Client: What is the target?

Consultant: YbeY, a bacterial endoribonuclease, possibly just one domain of it. The binder is a nanobody, and both chains are numbered sequentially.

Client: These are the sequences.

Target: MLKINFNKRVKCSWTSGRIKKVFNIISSRIKISGELEINIVGEKEIKDLNFRYRKKNKVTDVLSFAWQEDSVVKTKNLGQIYICYPQIERQAKEFKVLVEEEFVRMLTHGFLHIIGYNHEKNKDAKKMFKIQEEVVGEVFKN

Starting nanobody: QVQLVETGGGLVQPGGSLRLSCTASGFTFSFYRITWYRQAPGKQRELVAVINRSGDKTNYTDSVRGRFTISRDNTKNMVYLQMNSLKPEDTAVYYCNVHPGGSWGQGTQVTVSS

The two are predicted to dock like this:
């Protein structure tokens, strides 16, 4: 069972209940338990985090910090996800997709990184992006 | 390590053409949406063009529409920006970026001058 700690530091339509619904869909595909922190933040905060932890002085869409970076996932404290909502809005406009769709895509992407997925090899990337797009499709269709 | 590499910049006269390329080592572009940005001295980075994963949907900022064409070849892991009818206002460092994850390289300089 996933426990979601939700923090919103910018104005947006997302609520704790909407986040939990997304993770119910994710949990139907991936059996995992533990605590996960979700933070919706602005550009200044995510730029500071990106510089401090990735040495990149720029805004990004999502950052993920896993408690355990090895392939074996611990069940209690999984980590934190930070999503820059203004950047999500810009990306959605640029790519002509719904803001809500883009948010779910980035949230799912960040979660898959926390639990040990990556996209550096084609096999791993194929599996990761398949799950990501299935979640997006289910949230917004059926 | 994921690194994006932009190439193809240079000095060109007004009305000329350049073709920029973007590639990456360490991952496959076909899973990503790609954006070209540019930044002129003293200005904020601005959008130039975007392309979806399959390459069949594109968008452009108004100042380059009809002159620039973004394309991709997923079999070669390459994204291109064909720049025609170049103007002095197009002088900038050009960057490619990937989505999701938001990574960008060192950029390539384009200078349009007589």
């Amino acid at each position: 069972m996933l426990k979601i700690n939700f923090n919103k530091r910018v104005k947006c339509s997302w609520t704790s209940g909407r986040i939990k619904k997304v993770f119910n869909i994710i949990s139907s595909r991936i059996k995992i338990s533990g605590e996960l922190e979700i933070n919706i933040v602005g550009e200044k905060e995510i730029k500071d985090l990106n510089f401090r932890y990735r040495k990149k002085n720029k805004v990004t869409d999502v950052l993920s910090f896993a408690w355990q970076e090895d392939s074996v996932v611990k069940t209690k404290n999984l980590g934190q996800i930070y999503i820059c909502y203004p950047q999500i809005e810009r990306q959605a406009k640029e790519f002509k997709v719904l803001v809500e769709e883009e948010f779910v895509r980035m949230l799912t992407h960040g979660f898959l990184h926390i639990i040990g997925y990556n996209h550096e090899k084609n096999k791993d990337a194929k599996k990761m992006f398949k799950i990501q797009e299935e979640v997006v499709g289910e949230v917004f269709k059926n | 390590q994921v690194q994006l590499v932009e190439t193809g910049g240079g000095l060109v006269q007004p009305g000329g053409s350049l073709r920029l390329s973007c590639t990456a080592s360490g991952f496959t572009f076909s899973f990503y949406r790609i954006t070209w940005y540019r930044q002129a001295p003293g200005k904020q980075r601005e959008l130039v063009a975007v392309i979806n994963r399959s390459g069949d949907k594109t968008n452009y900022t108004d100042s380059v529409r009809g002159r620039f064409t973004i394309s991709r070849d997923n079999t070669k892991n390459m994204v291109y920006l064909q720049m025609n009818s170049l103007k002095p206002e197009d002088t900038a460092v050009y960057y490619c970026n990937v989505h999701p994850g938001g990574s960008w390289g060192q950029g390539t300089q384009v200078t349009v001058s007589s």

Which site are we considering?

Consultant: A mostly helical surface of YbeY, spanning parts of Gln91 to His109 and Asn122 to Phe129, with nearby loop residues such as Asp61. All structures and binding effects here are computed estimates, which only experiments could confirm.

Client: Does F27N in CDR1 with R53N in CDR2 improve or spoil binding?

Consultant: The start has no reliable pose, so the old contacts are unknown. The pair is predicted to improve binding and becomes the reference. Asn27 rests against target Asn122 with a backbone hydrogen bond, while Asn53 makes no lasting contact. Either change could be responsible.

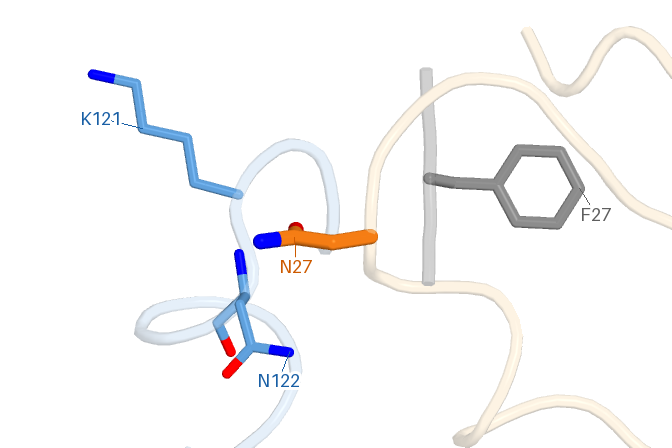
F27N near target Lys121 and Asn122, with the old binder overlaid on the new pose, the old side chain gray, the new one orange and target residues blue. These views use one predicted model apiece and draw its polar contacts as dashes; the text goes by what most predictions agree on, which may be fewer bonds.

Client: Which way do Y32F and V50D shift affinity?

Consultant: Tyr32 hydrogen-bonds to target His119, and Val50 lies against target Glu94 and Phe95. Predicted affinity drops sharply, and no dependable pose remains. Losing the hydroxyl may matter, as may placing an acid beside Glu94.

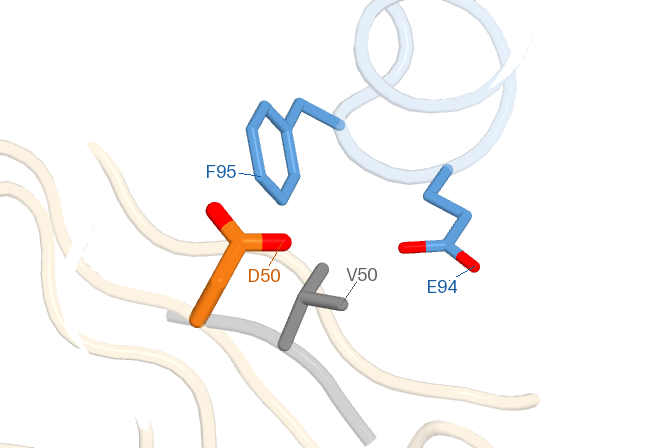
V50D with target Glu94 and Phe95.

Client: Is binding preserved, improved or reduced after P100G in CDR3?

Consultant: Pro100 nestles against target Met106, His109 and Phe129. Predicted binding is reduced, and the pose becomes uncertain. Glycine probably gives up both packing and loop rigidity.

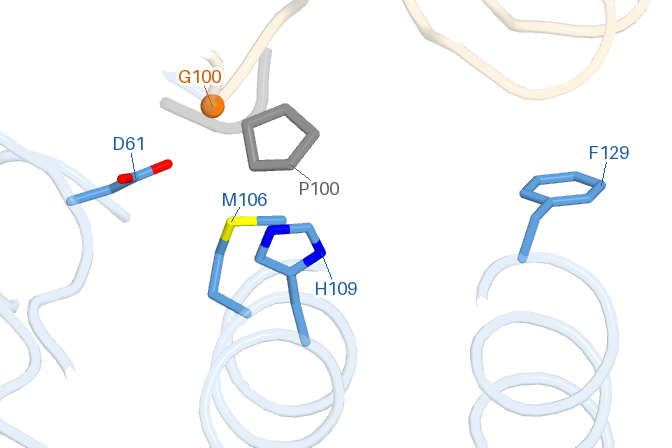
P100G with target Asp61, Met106, His109 and Phe129.

Client: Would T28R with P100Y help or hurt?

Consultant: Thr28 contacts target Lys121 and Ala125, and Pro100 fills the spot just described. The pair is expected to hurt, leaving no clear pose. Either larger side chain might fit poorly.

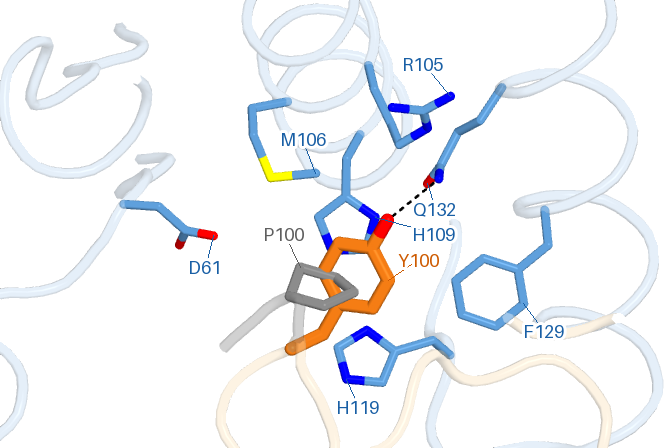
P100Y amid target residues including Met106, His109 and Phe129.

Client: Predict the direction for N27S, T28Y and G101R.

Consultant: Asn27 and Thr28 meet the target at Lys121, Asn122 and Ala125, while Gly101 grazes its Thr60 and Asp61. Downward, by prediction. Without a trustworthy pose, the contacts cannot say why.

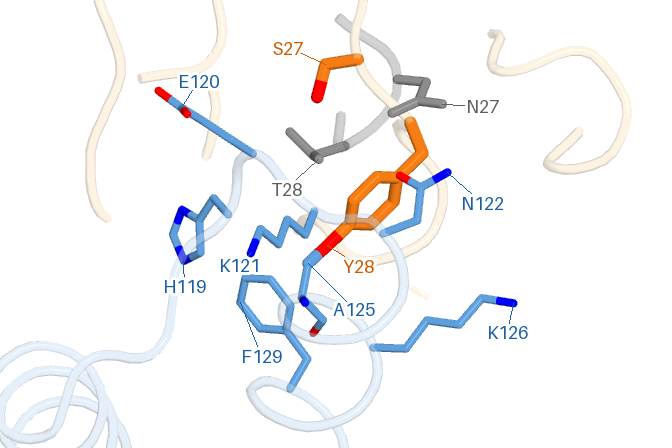
T28Y and N27S near target Lys121, Asn122 and Ala125.

Client: Where does P100H leave binding?

Consultant: It replaces the proline lying against target Met106, His109 and Phe129. Predicted binding is about the same, so the reference stays. His100 touches target His109 and hydrogen-bonds to Asp61, perhaps offsetting lost packing. Binder Thr28 also takes over from Asn27 in bonding to target Asn122.

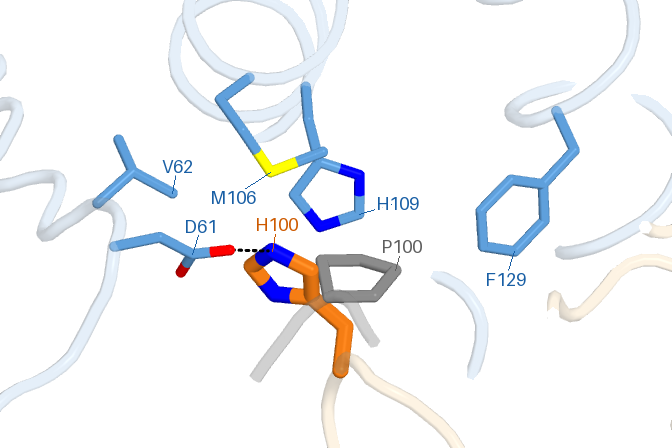
P100H with target Asp61, Met106, His109 and Phe129.

Client: Do R33T, N59Y and H99M tend to improve binding or spoil it?

Consultant: Arg33 lies on target Phe95 and forms a salt bridge with Glu102, despite the like charge of nearby Arg105. Asn59 touches target Lys96, and His99 touches target Gln91 and Phe95. The trio is predicted to spoil binding badly, with no settled pose. The lost salt bridge is one suspect among several.

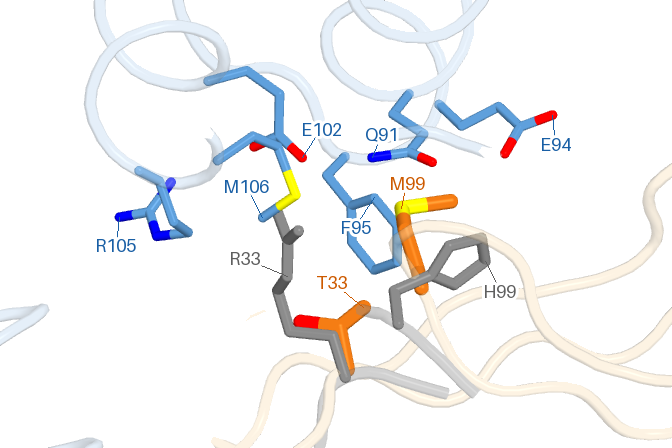
H99M and R33T, overlaid on the earlier pose, near target Gln91, Phe95 and Glu102.

Client: Does affinity rise or fall with F29L?

Consultant: Phe29, in CDR1, has no consistent target contact. Predicted affinity rises greatly, making this the reference. Leu29 makes no steady contact either, but Tyr32 now leans on target Phe129. Thr28 leaves target Lys121 and Ala125 to hydrogen-bond with Asn122, replacing the bond from Asn27. The smaller side chain probably lets the loop settle differently.

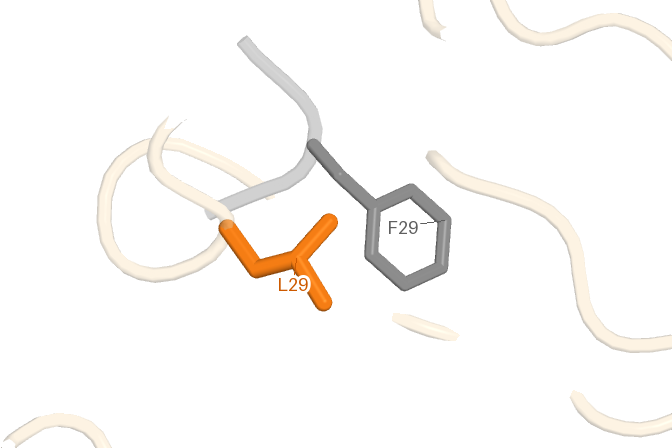
F29L, with no target residue close enough to draw.

Client: Is binding maintained after N27S with R33A?

Consultant: Asn27 now only brushes target Glu120 and Asn122, while Arg33 engages target Phe95 and Glu102. Predicted binding is greatly reduced, and the pose is unresolved. Losing arginine seems the likelier cause, though it is not changed alone.

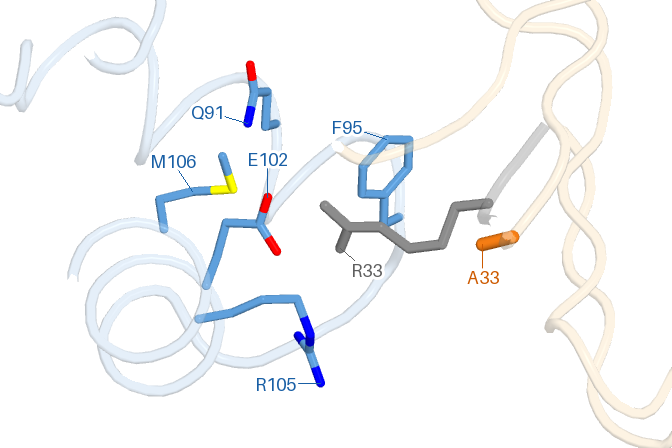
R33A with target Phe95, Glu102 and Arg105.

Client: Do F31I and P100G help or harm?

Consultant: Phe31 covers target Ala125, Lys126 and Phe129, and Pro100 meets target His109 and Phe129. They are predicted to do great harm, leaving no reliable pose. P100G is already unfavorable alone, so isoleucine's share is unclear.

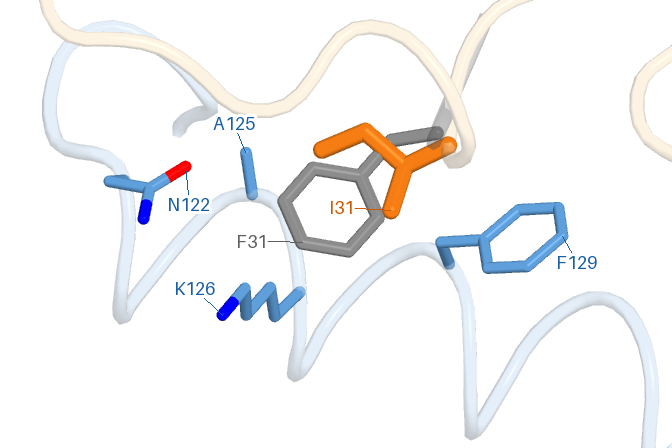
F31I with target Ala125, Lys126 and Phe129.

Client: Which direction for F31L, I34M and T58Q?

Consultant: Phe31 covers that same patch, Ile34 has no regular target contact, and Thr58 makes a backbone hydrogen bond with target Lys96. Predicted affinity goes up, and all three join the reference. Leu31 and Gln58 keep the old contacts, and Met34 just reaches target Phe95. Such similar contacts do not explain the gain.

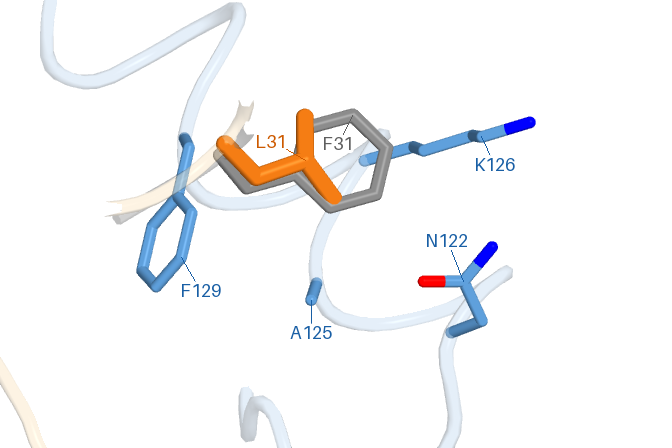
F31L with target Ala125, Lys126 and Phe129.

Client: How does binding fare after L31E, Y32G and T35S?

Consultant: Leu31 lies on target Ala125, Lys126 and Phe129, Tyr32 shares Phe129, and Thr35 skims target Phe95. Predicted binding is much reduced. The pose shifts: Glu31 loses Ala125, Gly32 hardly reaches Phe129, and Ser35 loses contact. Binder Thr28 also drops its bonds to target Asn122. Stripping nonpolar surface from CDR1 plausibly contributes.

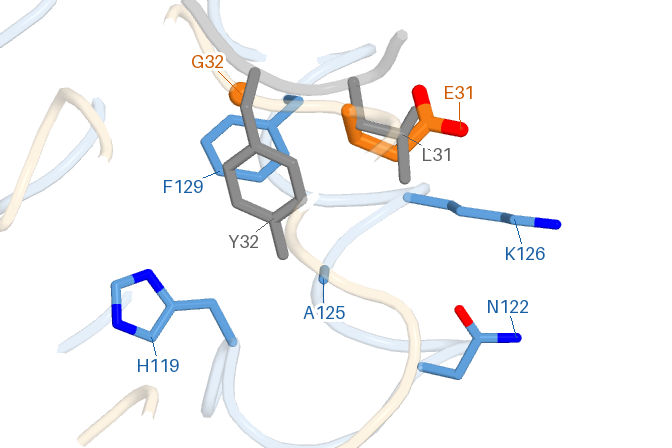
L31E and Y32G near target Ala125, Lys126 and Phe129.

Client: Does Y32I alone improve or spoil it?

Consultant: Tyr32 rests on target Phe129. The change is predicted to spoil binding severely. Ile32 still touches Phe129, but the nanobody shifts, gaining backbone bonds near its N-terminus while Thr28 loses target Asn122 and Leu31 loses target Ala125. Tyrosine's flat ring may help set the docking angle.

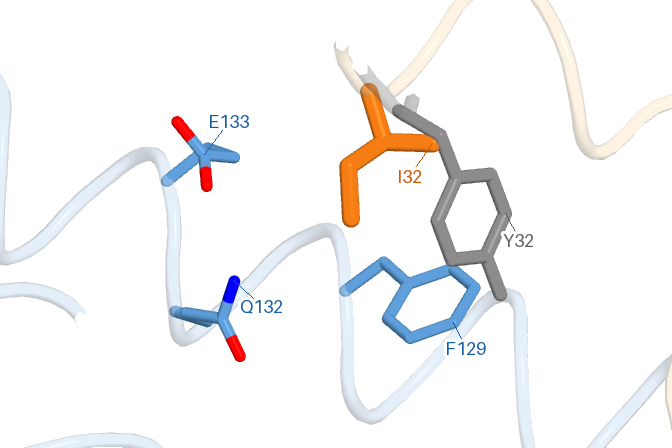
Y32I, with the old binder overlaid on the new pose, near target Phe129, Gln132 and Glu133.

Client: Which way does T28I move affinity?

Consultant: Thr28 hydrogen-bonds to target Asn122 through both backbone and side chain. Predicted affinity falls steeply. Ile28 merely presses against Asn122, suggesting that nonpolar contact cannot replace those bonds.

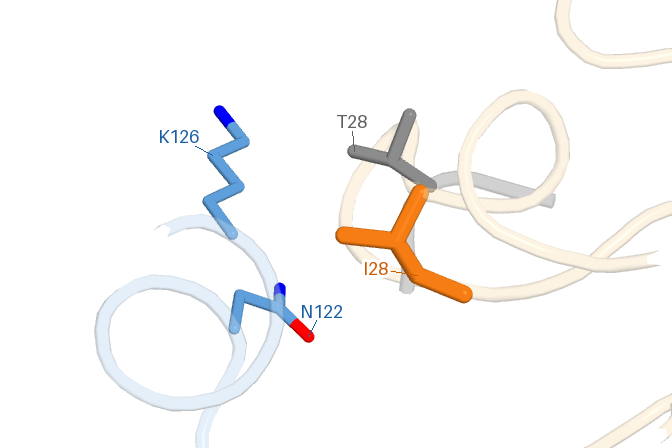
T28I with target Asn122 and Lys126.

Client: Is binding preserved, improved or reduced by T35I with V50T?

Consultant: Thr35 skims target Phe95, and Val50 lies against it. Predicted binding is improved, and the pair enters the reference. Ile35 packs against Phe95, while Thr50 keeps that contact and hydrogen-bonds to the backbone of target Glu94. Binder Lys57 and His99 add packing against target Lys96 and Phe95, respectively. Fuller coverage of the ring and the new bond could both contribute.

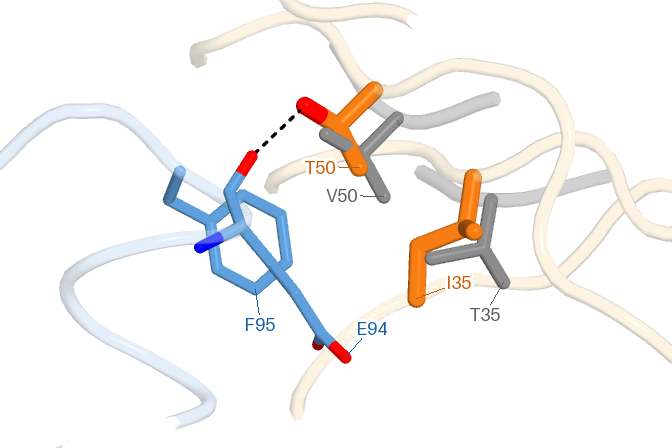
V50T and T35I with target Glu94 and Phe95.

Client: Do Y32R, R33L and T50A tend to help or spoil binding?

Consultant: Tyr32 meets target Phe129, Arg33 engages target Phe95 and Glu102, and Thr50 holds target Glu94 and Phe95. A large loss is predicted. Arg32 and Leu33 still touch their respective rings, but Ala50 scarcely reaches Phe95. The salt bridge and the bond to Glu94 disappear, which probably contributes.

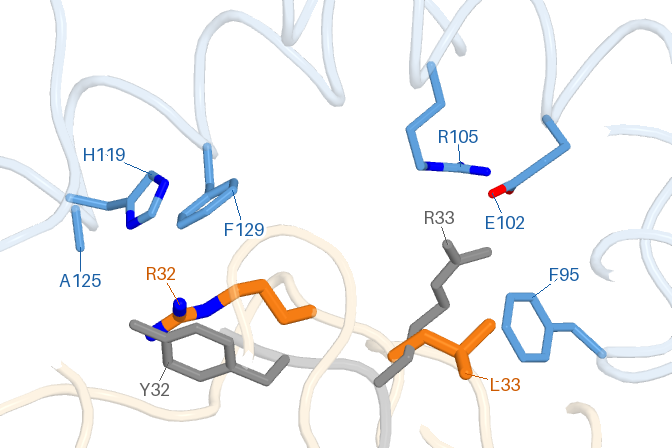
R33L and Y32R near target Phe95, Glu102 and Phe129.

Client: Which design is best overall?

Consultant: The mutant carrying F27N, F29L, F31L, I34M, T35I, V50T, R53N and T58Q. It is predicted to bind far better than the start, with a confidently modelled interface.

Final nanobody: QVQLVETGGGLVQPGGSLRLSCTASGNTLSLYRMIWYRQAPGKQRELVATINNSGDKQNYTDSVRGRFTISRDNTKNMVYLQMNSLKPEDTAVYYCNVHPGGSWGQGTQVTVSS

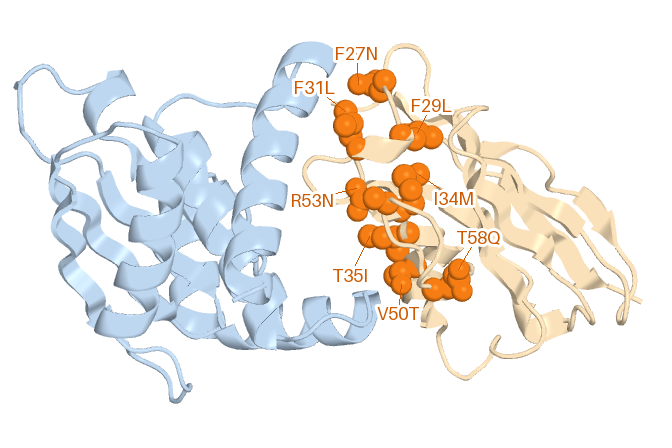
The final complex, with the target pale blue, the binder pale orange and side chains differing from the start as orange spheres.

Client: What does this target want from a binder?

Consultant: The predictions favor covering two aromatic patches, with polar bonds around them. Target Phe129 takes leucine at binder position 31, tyrosine at 32 and proline at 100, where histidine also serves in an earlier reference. Beside these, threonine at 28 bonds to target Asn122, and leucine at 29 seems to help indirectly.

Target Phe95 takes arginine at 33, isoleucine at 35, threonine at 50 and histidine at 99, which also pair with target Glu102 (Arg33), Glu94 (Thr50) and Asp61 (His99). Binder residues 57 to 59 add hydrogen bonds around target Lys93 to Lys96, largely involving backbone atoms.

The predictions argue against isoleucine at 28 or 32 and glycine at 100. Replacing Arg33, or putting an acid at 31 or 50, also looks unfavorable, though that evidence comes only from combined changes.